Side-chain changes in a minibinder against a phage tail assembly protein

The target was a phage tail assembly protein from Bacillales.

Target sequence: MTENKNIFKLSKSVNFDGKEYTELTLAFGELTGSDILAAEAQYLGTGGQPTVLETSKRFQAITAAKVAKVPVELIYQLSAKDFSKITMQVQNFLLA

Starting binder sequence: DISRSERFRRALHRFARRVAAALGKEAGELVWDALYFGLYDPRDRREGLAAIRRILADPEKRRLYEEALRRALREAGISEEAFARYFRRIERAQ

Predicted starting complex, target first:
């Protein structure tokens, strides 16, 4: 029996690399400072500008990808509605 | 930087999914952590590399791991040499 902690159900499923995703696991409570530093390093290493990282949608997407254990490209492929909700959850978690 | 290639990142994900299918979900997740985040996250690097070493020490698991890798790289058009260079970067990361 598995607890369904932090399951984000997608309003529109995505087919990514031959697999259909109807939900993502976003266990933000398990994030550590190391996880945030790793997301920052990926953001900067992929061309991100070091302005206000916590409000950057690109950085928020990278953070979400790390939590969900998927490539960031899956996050970018989400519907605009799901993307906005997920990145908002990241922003709220980091700034709260 | 090969880690910036979308094609390469997707190939690593397909590889990790194949490892999960062949060797179990935990193995796939540890391999994913090492390969996708290992340049950036020392804990993912350390734990993932340890898991990979354990897989490669078992001849049957090594065969399954290597077949999964070959298929993922072939499907993505990525050479084994390019992957080997990337993996060595992870092993040498501080």
């Amino acid at each position: 029996m598995t607890e369904n902690k932090n399951i984000f159900k997608l309003s529109k499923s995505v087919n990514f690399d031959g697999k259909e995703y109807t939900e993502l696991t976003l266990a933000f409570g398990e994030l550590t400072g190391s996880d945030i530093l790793a997301a920052e390093a990926q953001y900067l290493g992929t061309g991100g500008q070091p302005t206000v990282l916590e409000t950057s949608k690109r950085f928020q997407a990278i953070t979400a990808a790390k939590v969900a254990k998927v490539p960031v490209e899956l996050i970018y492929q989400l519907s605009a509605k799901d993307f906005s909700k997920i990145t908002m959850q990241v922003q709220n978690f980091l700034l709260a | 930087d090969i880690s910036r290639s979308e094609r390469f990142r997707r190939a690593l994900h397909r590889f990790a999914r194949r490892v999960a299918a062949a060797l179990g979900k935990e193995a796939g997740e540890l391999v994913w952590d090492a390969l996708y985040f290992g340049l950036y996250d020392p804990r993912d690097r350390r734990e993932g590399l340890a898991a990979i070493r354990r897989i490669l020490a078992d001849p049957e698991k090594r065969r399954l791991y290597e077949e999964a890798l070959r298929r993922a790289l072939r499907e993505a058009g990525i050479s084994e040499e390019a992957f080997a260079r990337y993996f060595r970067r992870i092993e040498r990361a501080q």

All structures and binding effects described here were computed, and none was measured.

The first trial, R14Y, left predicted binding about the same. Arg14, in the binder's first helix, had rested against target Asp17 and hydrogen-bonded to its backbone, whereas tyrosine found no lasting partner. That contact seemed dispensable, and the starting sequence remained the working design.

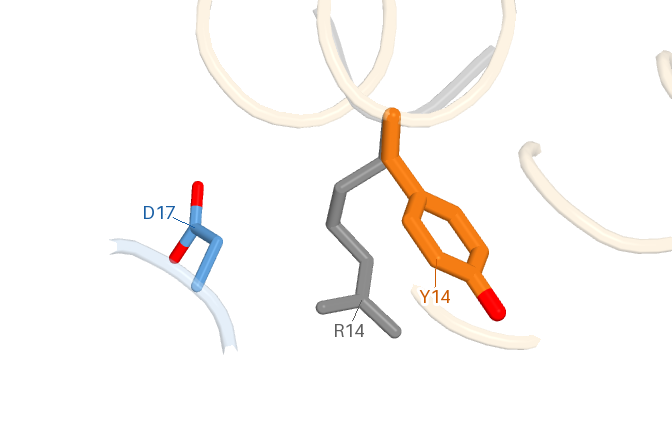
R14Y beside target Asp17, with the old side chain in gray, the new one in orange and target residues in blue. These views use one predicted model apiece and draw its polar contacts as dashes; a bond that most other predictions lack is treated as absent in the text.

H13L+E29Q came out behind in the prediction. Binder His13 had lain against target Pro71, and Glu29, in the second helix, against target Lys69. The variant could not be placed reliably on the target, so neither the lost ring nor the lost charge could be singled out.

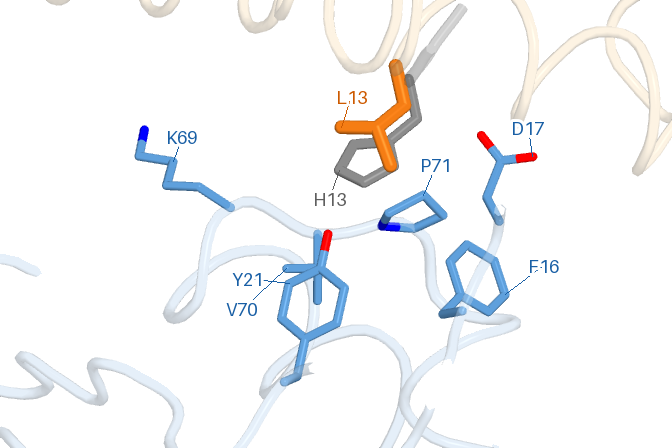
H13L with target Phe16, Tyr21, Val70 and Pro71.

R17M+E29Q+R43Y was predicted to weaken binding greatly. Binder Arg17 had hydrogen-bonded to the backbone of target Asp17 and leaned on Lys19, while Arg43 only grazed target Thr32. Three charges were removed together, and the uncertain model did not show which mattered.

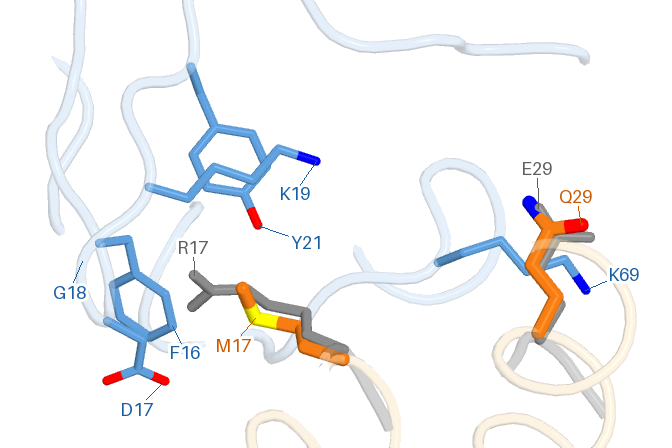
R17M+E29Q with target Asp17, Lys19 and Lys69.

R17I alone was expected to hurt, and again the binding geometry was uncertain. Isoleucine can neither match arginine's reach nor donate a side-chain hydrogen bond, which suggested that this first-helix position suited a long, polar residue.

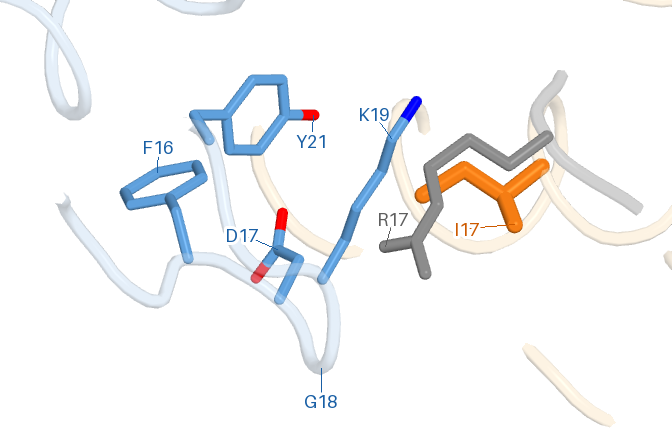
R17I near target Asp17 and Lys19.

With R4F+H13Y+L64K, the prediction hardly moved. Binder Tyr13 extended the histidine's Pro71 contact to target Phe16 and Val70 and hydrogen-bonded to Tyr21. Phe4, in the binder's opening loop, still met target Thr46 but lost arginine's bond to the Gly45 backbone; position 64 had no persistent contact either way. A gain and a loss may have cancelled, and the working design was unchanged.

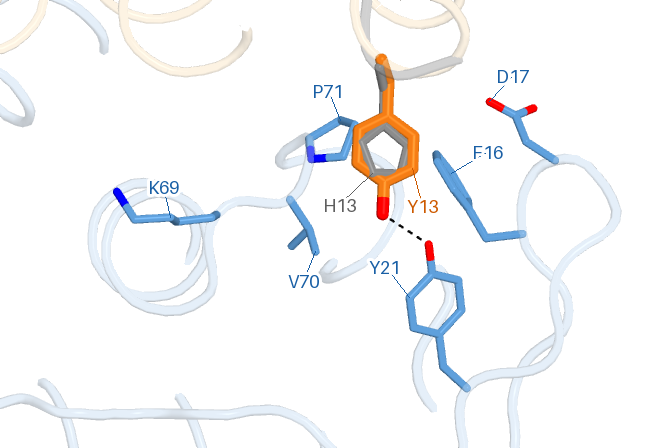
H13Y among target Phe16, Tyr21, Val70 and Pro71.

D41Q came out far behind in the prediction. Asp41, in a binder loop, had touched target Ala38 and formed a salt bridge with Lys66, despite lying near the like-charged Asp35. Glutamine gave no dependable model of the complex; its greater length or missing charge might have been responsible.

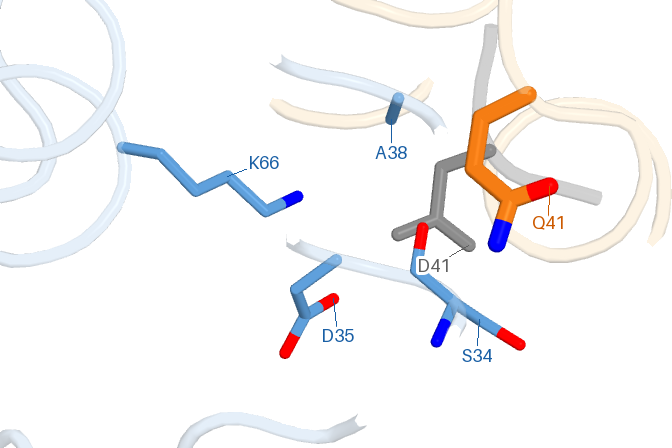
D41Q with target Ser34, Asp35, Ala38 and Lys66.

D44H made little predicted difference and was not kept. Asp44, in the binder's third helix, also formed a salt bridge with target Lys66, whereas histidine merely brushed Lys66 and Lys69. This bridge appeared replaceable, perhaps because binder Asp41 could pair with the same lysine.

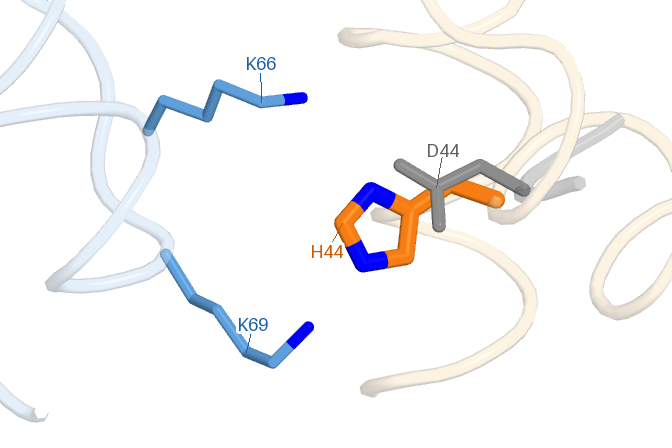
D44H beside target Lys66 and Lys69.

Y36H+F37Y, both in the second helix, was predicted to strengthen binding and became the working design. Binder Tyr36 had contacted target Pro71 and hydrogen-bonded to Gln42 and the Val72 backbone, but histidine retained only a glancing contact with Gln42. Tyr37 lay against target Lys66 as phenylalanine had. The contacts did not explain the gain, and neither mutation was tested alone.

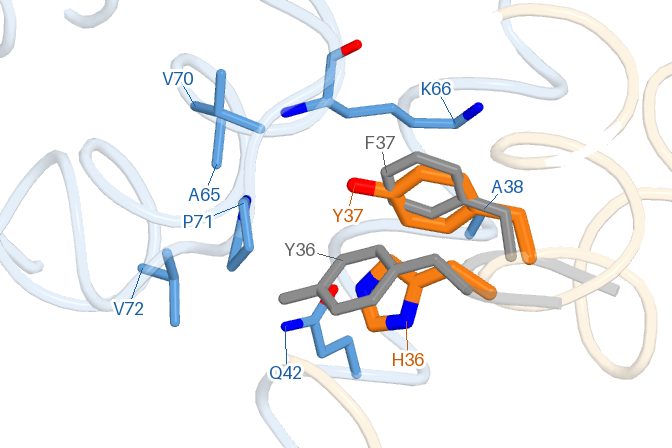
Y36H+F37Y with target Gln42, Lys66, Pro71 and Val72.

H13F+H36Y+D41S came out ahead in the prediction and was carried forward, together with Tyr37. Binder Phe13 reached beyond target Pro71 to Phe16, Tyr21 and Val70, a largely nonpolar patch suited to an aromatic ring. The restored Tyr36 recovered its hydrogen bonds. Ser41 gave up aspartate's bonds to target Ser34 and Lys66 but removed a negative charge near Asp35, which now paired with binder Arg43. Credit could not be divided, although an acid at position 41 was evidently not essential in this setting.

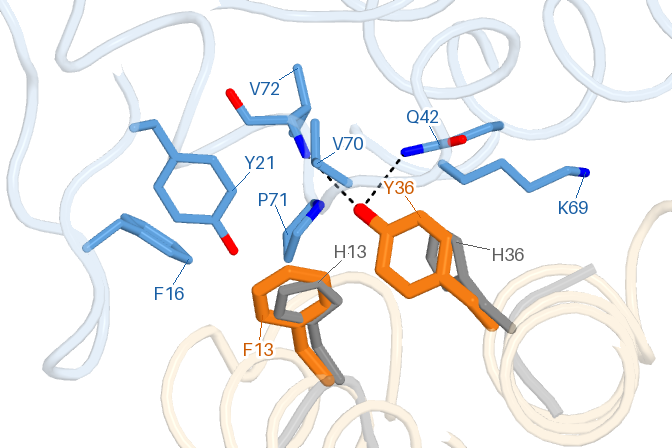
H13F+H36Y with target Phe16, Tyr21, Gln42, Val70, Pro71 and Val72.

A large predicted loss followed F13W+R17Q+W32E, whose placement on the target was unreliable. Binder Trp32, in the second helix, had covered target Lys69, Val70 and Pro71 near Phe13. Glutamate would be a poor partner for the valine and proline, but the larger ring at 13 and the loss of Arg17 could also have contributed.

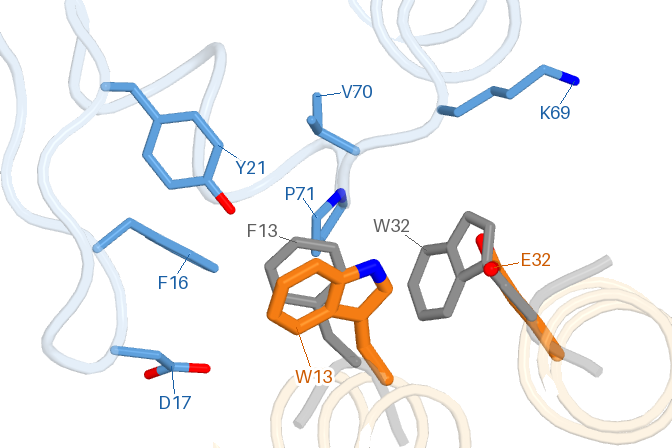
F13W+W32E with target Phe16, Lys69, Val70 and Pro71.

W32Y on its own was predicted to weaken binding. Tyrosine stayed against target Lys69 but lost Val70 and Pro71, suggesting that a single ring covered this surface less well than tryptophan's fused rings.

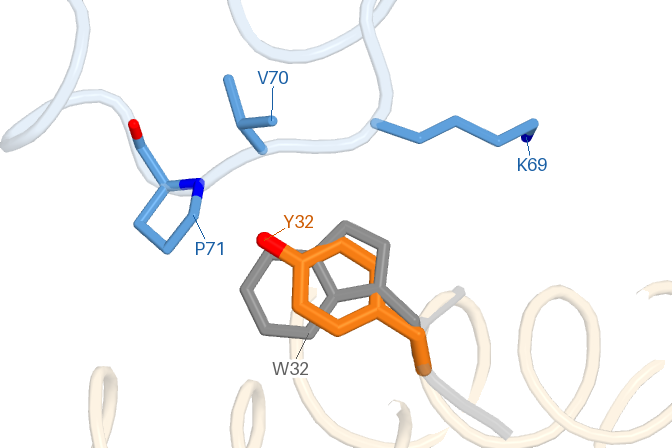
W32Y beside target Lys69, Val70 and Pro71.

S3R+S41E was expected to hurt considerably. Binder Ser3 had hydrogen-bonded to the backbone of target Gly45, and arginine made no lasting replacement contact. Glu41 pressed against target Ser34 and Ala38, where serine had only skimmed Ala38, and returned an acid to the neighborhood of Asp35. Together with D41Q, this hinted that position 41 favored short side chains, though S3R may have shared the blame.

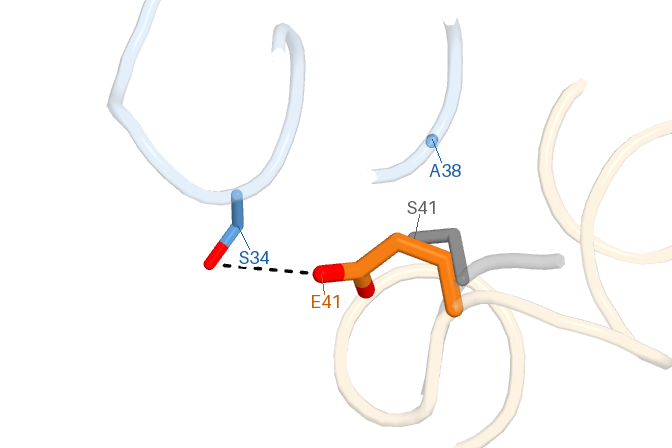
S41E beside target Ser34 and Ala38.

R9Q came out far ahead in the prediction and joined the working design. Arg9, in the binder's first helix, had formed a salt bridge with target Glu73, while glutamine made no sustained contact. Binder Arg10 took over Glu73 while still pairing with Asp17, so removing a competing positive neighbor may have let it settle better. The gain came even though binder Arg17 lost its bond to the Asp17 backbone and sat near the like-charged target Lys19.

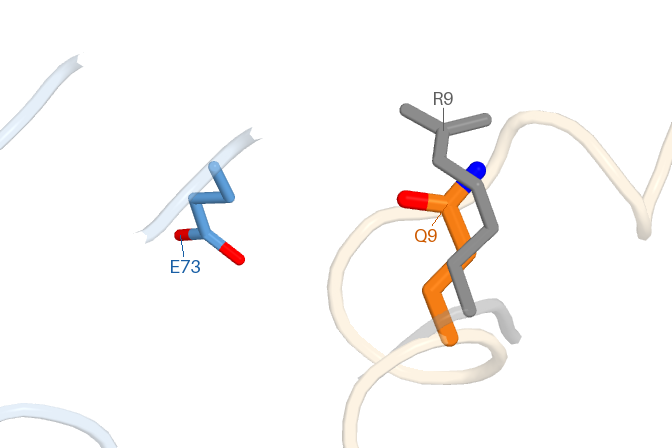
R9Q beside target Glu73.

W32F was predicted to weaken binding sharply. Phenylalanine still touched target Lys69, Val70 and Pro71, so the local partners did not explain the drop. Elsewhere, binder Arg17 regained its backbone bond, but Arg10 lost its Glu73 bridge and its close fit against Asp17. The larger tryptophan may have helped hold the whole binder in register.

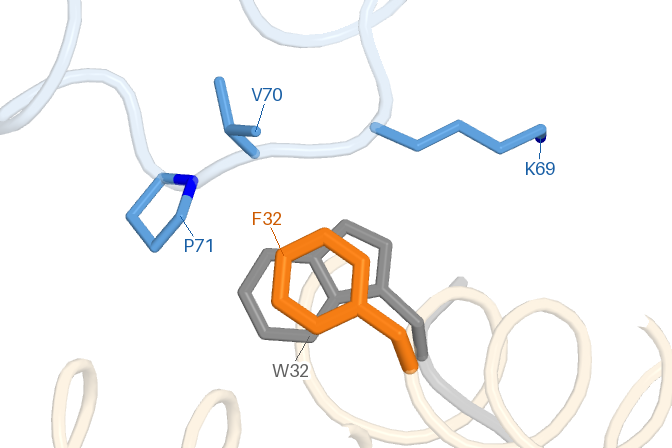
W32F beside target Lys69, Val70 and Pro71.

F13R+W32R+D33R fell far behind in the prediction, with no trustworthy bound arrangement. It replaced both binder rings around target Val70 and Pro71 with charged groups and reversed the charge of Asp33, which had formed a salt bridge with target Lys69. Poorer nonpolar contact and repulsion from that lysine were both plausible causes.

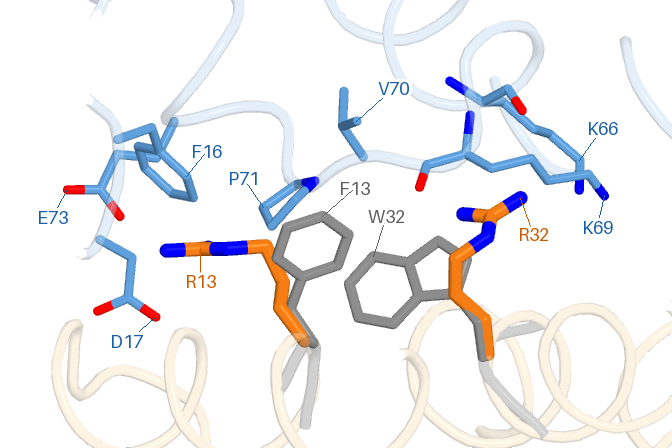
F13R+W32R laid onto the earlier design's pose, with target Phe16, Lys69, Val70 and Pro71.

R14M+R17A+Y37I was also expected to hurt greatly. In the working design, binder Arg14 formed a salt bridge with target Asp17, Arg17 lay near Lys19, and Tyr37 rested against Lys66 while hydrogen-bonding to its backbone. The new side chains could make neither polar bond, but the model was too uncertain to assign the loss.

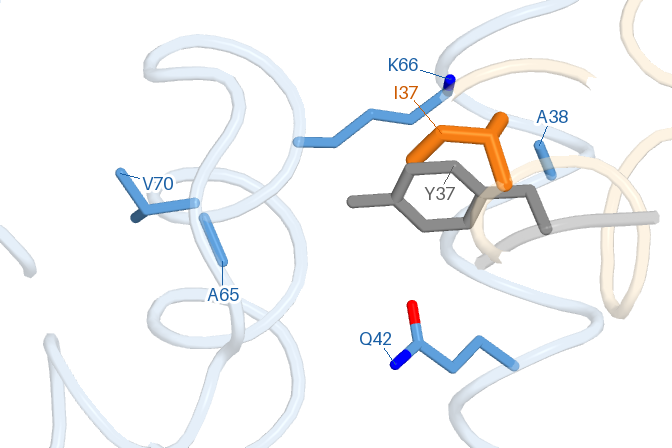
Y37I laid onto the earlier design's pose, with target Ala38, Gln42, Ala65, Lys66 and Val70.

The best design overall carried R9Q+H13F+F37Y+D41S. It came out far ahead of the starting binder in the prediction, with a confidently modelled interface.

Final binder sequence: DISRSERFQRALFRFARRVAAALGKEAGELVWDALYYGLYSPRDRREGLAAIRRILADPEKRRLYEEALRRALREAGISEEAFARYFRRIERAQ

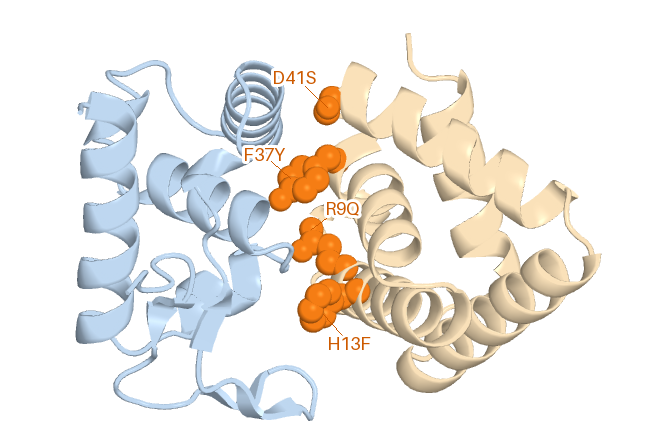
The final complex, with the target in pale blue, the binder in pale orange and side chains that differ from the start as orange spheres.

The predictions favored aromatic coverage of the target surface around Val70 and Pro71. Binder Trp32 was the clearest requirement, since both smaller aromatics were expected to hurt. Phe13 extended that coverage to target Phe16 and Tyr21, Tyr36 bonded to Gln42 and the Val72 backbone, and Tyr37 engaged Lys66, although these three were supported only by combined mutations.

Around this core, the favored design placed Arg10 between target Asp17 and Glu73, with neutral glutamine rather than another arginine at binder position 9. It kept arginine at 17, a short, uncharged residue at 41, and Glu29 and Asp33 facing target Lys69, while positions 14 and 44 each tolerated a substitution. The changes to avoid, on these predictions, were shrinking Trp32, putting isoleucine at 17, lengthening the side chain at 41 and, less certainly, placing charges against the nonpolar patch.